Engineer: The target is a DUF3892 domain-containing protein: MAEVTIVRVHLEGGTGHEHITEYEWADSSQTKRTGKPDMVNWVSEGGRAWVGQGASRVAALVVRPAHGQPYLRTHADGNWGNNLLSLPRY

The starting minibinder is: SNRVKLRIRIKGSKGDVEIFKKVIRERMAKVFKVLAPPPSIGENEMIYEFTDPEKARKNAEAIKKEAEKVKKEYGLKGLTVEVTVEQ

This is the structural model for those sequences.
Amino acid sequence: MAEVTIVRVHLEGGTGHEHITEYEWADSSQTKRTGKPDMVNWVSEGGRAWVGQGASRVAALVVRPAHGQPYLRTHADGNWGNNLLSLPRY
Amino acid sequence: SNRVKLRIRIKGSKGDVEIFKKVIRERMAKVFKVLAPPPSIGENEMIYEFTDPEKARKNAEAIKKEAEKVKKEYGLKGLTVEVTVEQ
């Protein structure tokens, strides 16, 4: 249904996933940027966000920590990954 | 390809625009099972893509009606909403 590929990230205040404040994403028509709260809500509503291409792509899912705001992190086969932190930054 | 765009343009205060975008996105997803791409930083519009022009027009009419309800429910008096279908 609705799918985007995250291609760059913007971090503030640190180097971990929780410090990504914006996501730059692309679909077939456009490349745009979305702030963390809106991106988290969009994925929670059923939006599919990917990192990588083709068969090697990994989904970004919502992490809801005990403390702090929800954020995204890649997840595959029961494991959380660091693919978002390996993307180019802006 | 043969994509039809339903564009919702929103003019008003920053706070009113953000409330409207959030509520309308939720209602469109819940009622019609249609998600727009994620909301973009600094933009006052939402774009939904369809392959069926009649489905796009039907959704446009529903959004016009829902927009008036949302404006009343949330007190968004200064908000202007324009809905267009583009081929």

Analyst: Every structure and outcome here is a computed prediction, not a laboratory measurement.

Engineer: What does P37→V do in the binder's loop?

Analyst: It outperforms the starting design by a wide margin in silico and becomes the running best. Proline rests against target W25; valine keeps that contact, reaches target V4 and makes a backbone hydrogen bond to target W42. A less constrained backbone may suit this hydrophobic patch, but the whole pose also shifts. Binder R3 and R25 gain salt bridges to target D27 and D38 respectively, while binder A36 loses its backbone bond to target W42.

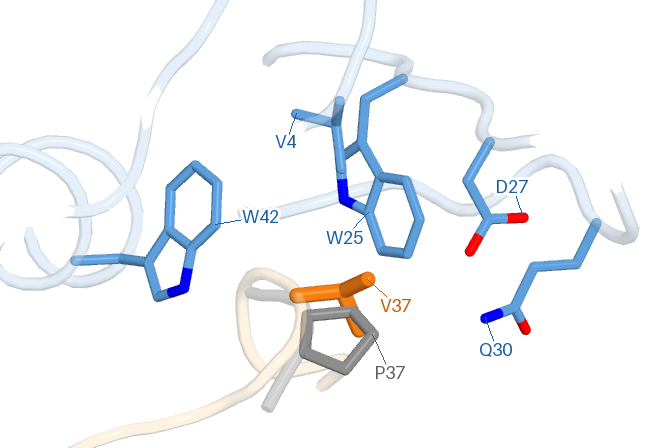
P37→V, with the old side chain gray, the new one orange, and target residues including V4, W25 and W42 blue. Here and below, any dashes link polar atoms that lie close in one sampled model; the text follows the consensus of the predictions, so the two can differ.

Engineer: How about R3→K, S40→R, I41→L and I47→A together?

Analyst: This mutant severely underperforms the running best. Of the replaced residues, only binder R3 has a firm target contact, its salt bridge to D27. The mutant cannot be placed reliably on the target, so the cause stays unclear.

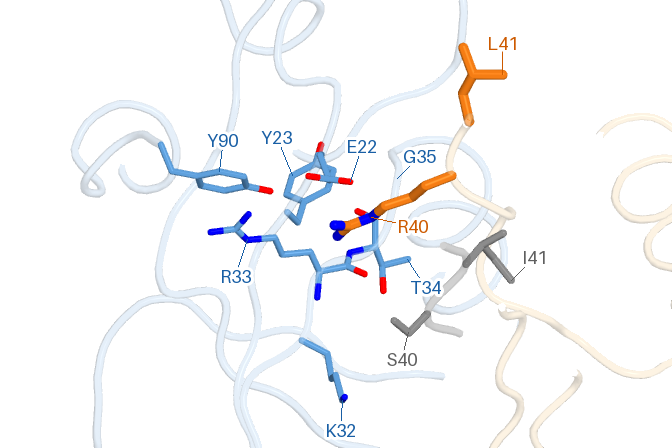
S40→R and I41→L overlaid on the earlier pose, near target K32, R33 and T34.

Engineer: And R3→L, V37→G, P39→V and S40→E?

Analyst: They underperform heavily, and no dependable pose emerges. Glycine removes the side chain lying against target V4 and W25. The mutant also gives up binder P39, which touches target D38 and hydrogen-bonds through its backbone to target T34. Either substitution could loosen the loop, but neither is isolated.

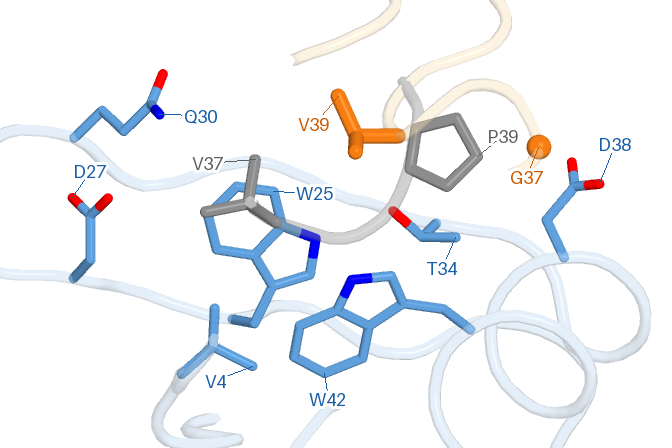
V37→G and P39→V overlaid on the earlier pose, with target V4, W25, T34 and D38.

Engineer: What happens with K33→S alone?

Analyst: It underperforms in silico. Both lysine and serine contact target E45 from this loop position, so the contacts don't explain it. Losing a positive charge near the glutamate is one possibility.

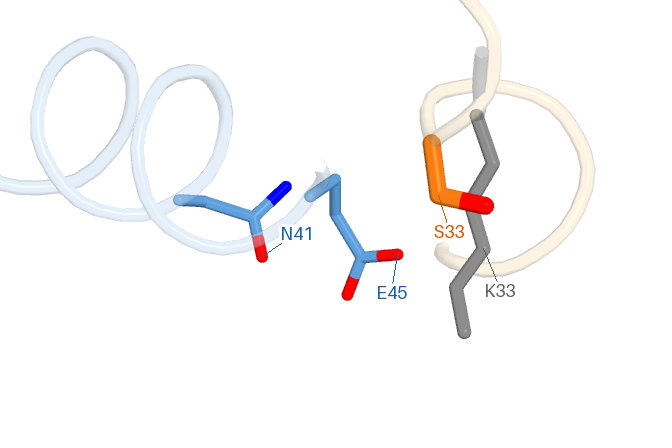
K33→S beside target N41 and E45.

Engineer: What about the consecutive substitutions A36→S, V37→L, P38→F and P39→I?

Analyst: The mutant underperforms by a long way, with its placement uncertain. In the running best, binder P38 nestles among target V4, W25, T34, M39 and W42. Phenylalanine may be too bulky there, and replacing both prolines may relax the loop's shape, though the effects can't be separated.

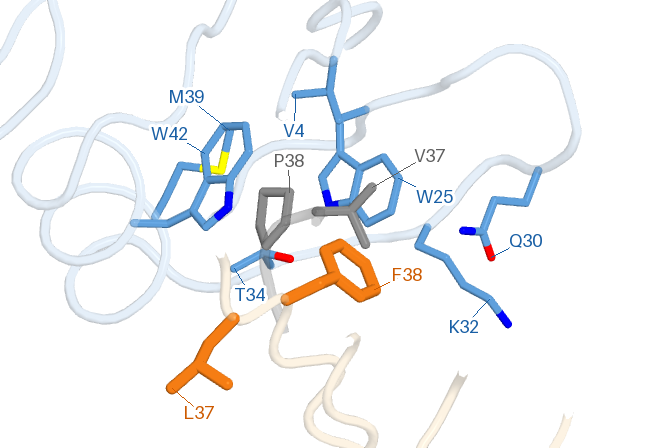
V37→L and P38→F overlaid on the earlier pose, among target V4, W25, M39 and W42.

Engineer: How do K33→N, P39→L, E49→L and P53→F fare?

Analyst: They greatly underperform, yielding no trustworthy complex. Binder E49, on the second strand, hydrogen-bonds to target Q30, which a leucine side chain cannot do. Replacing binder P39 may matter too, while binder P53, in the second helix, has no lasting target contact to lose.

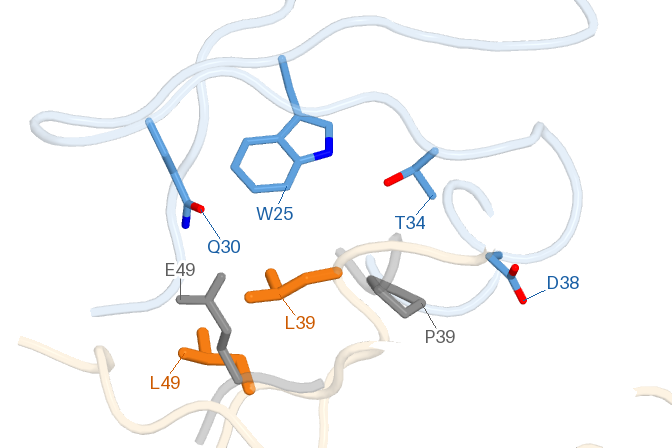
P39→L and E49→L overlaid on the earlier pose, with target Q30, T34 and D38.

Engineer: What does swapping isomers with L35→I do?

Analyst: It underperforms the running best. The loop's backbone hydrogen bond to target W42 survives, and isoleucine even adds packing against that tryptophan. Those contacts don't account for the decline; perhaps branching next to the backbone suits this loop poorly.

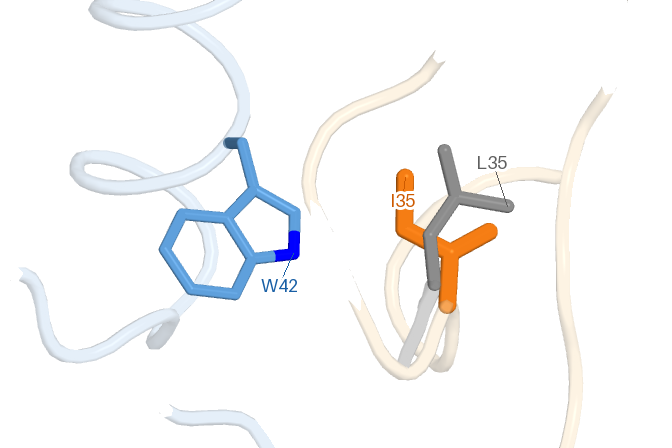
L35→I next to target W42.

Engineer: And R3→L by itself?

Analyst: In silico, it underperforms. The salt bridge to target D27 disappears, leaving leucine only grazing target D27 and Q30. Binder K5 also comes close to target K32. That meeting of positive charges, or a greasy side chain in polar surroundings, could contribute.

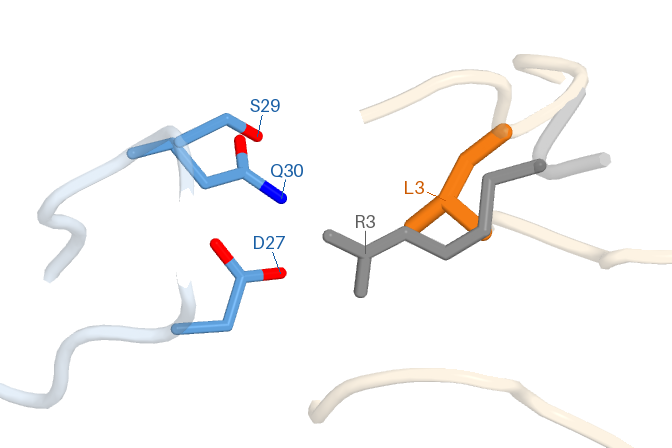
R3→L near target D27, S29 and Q30.

Engineer: What comes of R25→K, K33→S, S40→T and E66→D?

Analyst: This mutant outperforms the running best, and all four substitutions carry forward. Binder position 25, in the first helix, loses its salt bridge to target D38, and binder S33 only brushes target E45. Binder T40 makes glancing contact, as serine does, and position 66 makes no consistent contact either way. Meanwhile, the unchanged binder F32 settles against target D38, N41 and W42. That aromatic packing on the target's helix may explain the gain, but no single substitution earns the credit, and K33→S alone underperforms.

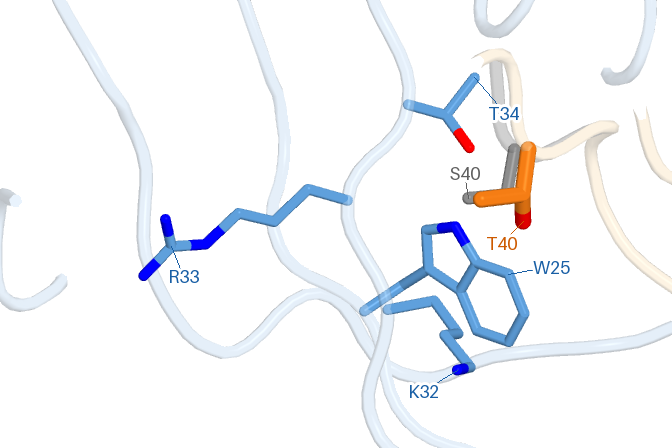
S40→T with target W25, K32, R33 and T34.

Engineer: From there, what about R3→A, V37→D, I41→Y and E49→Q?

Analyst: Together they underperform sharply. Binder D37 gains a hydrogen bond to target Q30, but loses target V4 and brings a negative charge near target D27, plausibly a poor trade. The binder also loses R3's salt bridge and E49's hydrogen bond. New packing of binder Y41 against target D38 evidently doesn't compensate.

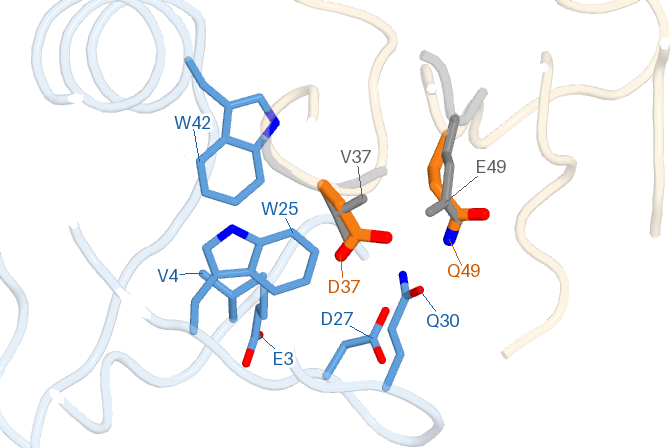
V37→D and E49→Q with target V4, W25, D27 and Q30.

Engineer: How does P39→R do alone?

Analyst: It drastically underperforms, and no reliable binding arrangement is predicted. Proline's ring restricts the backbone, which may position it for the hydrogen bond to target T34. A long, flexible arginine offers no such restraint, even though its charge might seem to suit target D38.

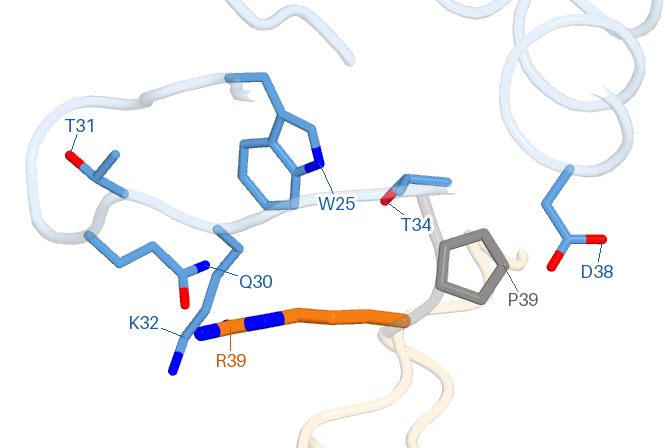
P39→R overlaid on the earlier pose, near target K32, T34 and D38.

Engineer: And R3→N?

Analyst: It outperforms in silico and becomes the running best. Asparagine only skims target D27, where arginine forms a salt bridge, so the contacts don't explain the gain. The bridge appears dispensable here. Since leucine underperforms, a small polar residue may be preferable, although that comparison involves an earlier running best.

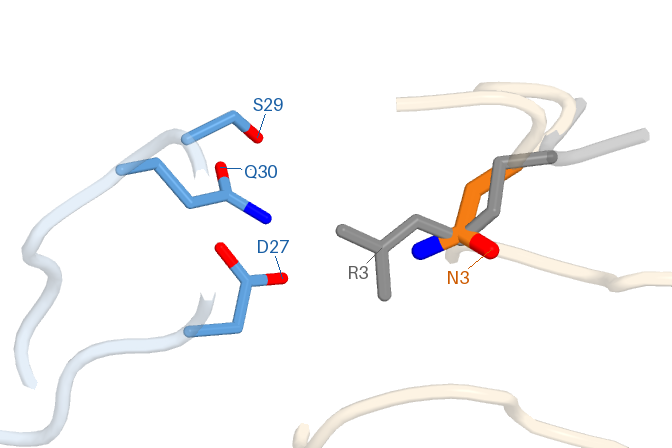
R3→N near target D27, S29 and Q30.

Engineer: What do F32→W, V37→Y, T40→I and E49→V give?

Analyst: A mutant that underperforms by a large margin. Binder W32 keeps phenylalanine's partners, Y37 adds contact with target A2 and a hydrogen bond to target D27, and binder I40 reaches target W25. However, binder P38 loses target V4, and V49 cannot keep the bond to target Q30. The extra bulk may unseat the loop despite the added contacts.

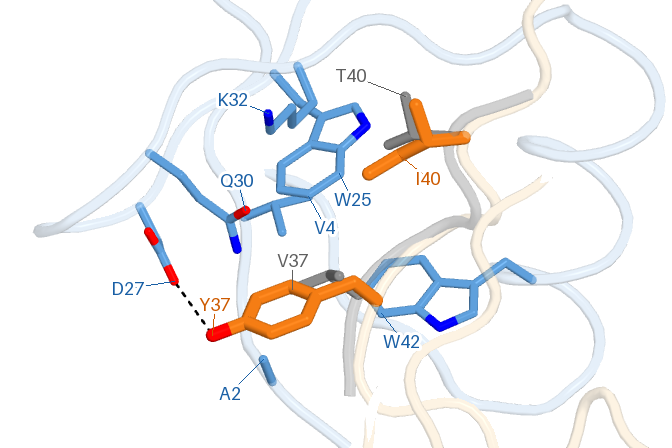
V37→Y and T40→I with target A2, V4, W25, D27 and K32.

Engineer: What is the effect of P39→A?

Analyst: It underperforms steeply, leaving the pose unresolved. Small alanine and large arginine both fare poorly in place of the proline that meets target T34 and D38. That suggests the ring itself matters, since crowding alone wouldn't explain both.

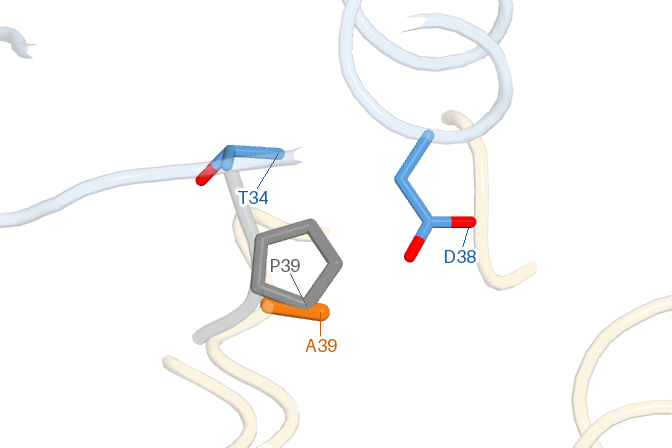
P39→A overlaid on the earlier pose, beside target T34 and D38.

Engineer: How about L35→V?

Analyst: This mutant greatly underperforms the running best. Like isoleucine, valine keeps the backbone bond to target W42 and adds packing there. Binder F32, though, loses its packing against target D38 and W42, while binder K25 forms a salt bridge with target D38. Both replacements branch at the beta carbon, which may distort the loop.

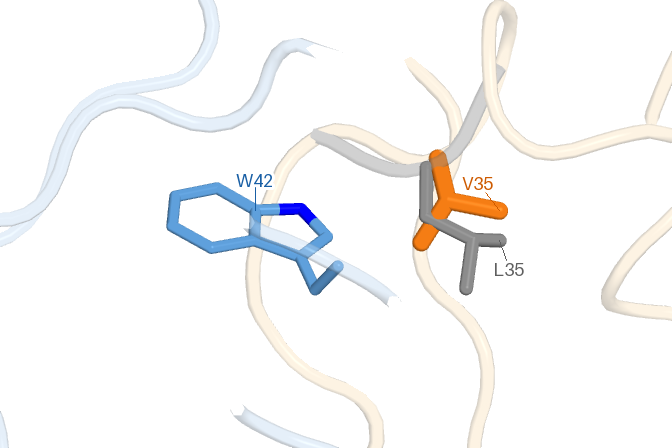
L35→V next to target W42.

Engineer: And S1→L, A36→K, V37→I and P38→V?

Analyst: They strongly underperform in silico, with no credible placement. Binder S1 and A36 hardly meet the target, whereas V37 and P38 both sit against target V4 and W25. Disturbing that pair is the likelier cause, though it isn't isolated.

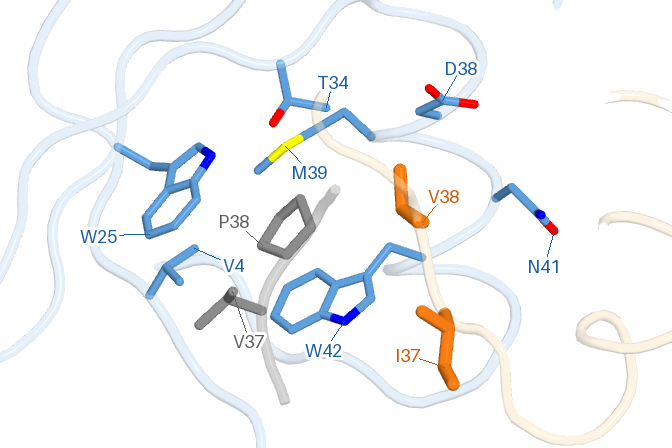
P38→V and V37→I overlaid on the earlier pose, among target V4, W25, M39 and W42.

Engineer: Which design is best overall?

Analyst: The one carrying R3→N, R25→K, K33→S, P37→V, S40→T and E66→D. It far outperforms the start in silico, with a confidently predicted interface. Its sequence is: SNNVKLRIRIKGSKGDVEIFKKVIKERMAKVFSVLAVPPTIGENEMIYEFTDPEKARKNAEAIKKDAEKVKKEYGLKGLTVEVTVEQ

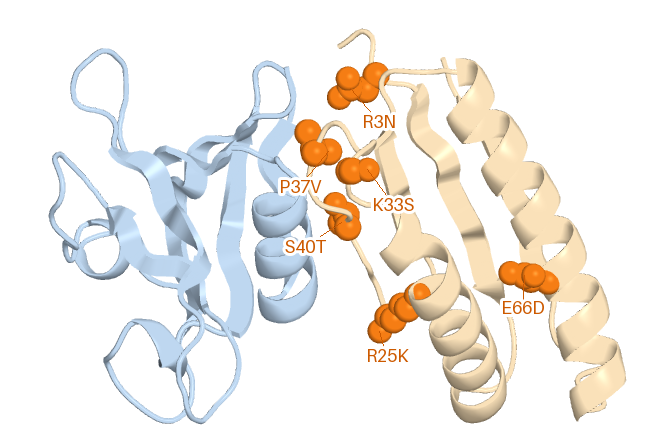
The final complex, with the target pale blue, the binder pale orange and side chains that differ from the start as orange spheres.

Engineer: So what does this target want from a binder?

Analyst: The predictions favor a well-shaped loop against the hydrophobic patch of target V4, W25 and W42. Binder V37 and P38 supply compact nonpolar side chains, and binder F32 lays an aromatic ring along the target's helix. Backbone hydrogen bonds link binder L35 and V37 to target W42, and binder P39 to target T34. At the edges, binder T40 meets target K32 and binder E49 hydrogen-bonds to target Q30.

Single substitutions support leucine at binder position 35, valine at 37, proline at 39 and asparagine at 3; the case for binder F32, P38, T40 and E49 rests on contacts and combined substitutions. The predictions disfavor replacing binder P39, beta branching at 35 and, less certainly, negative charge or extra bulk at 37. They appear to favor preserving the loop's fit over adding salt bridges or larger side chains.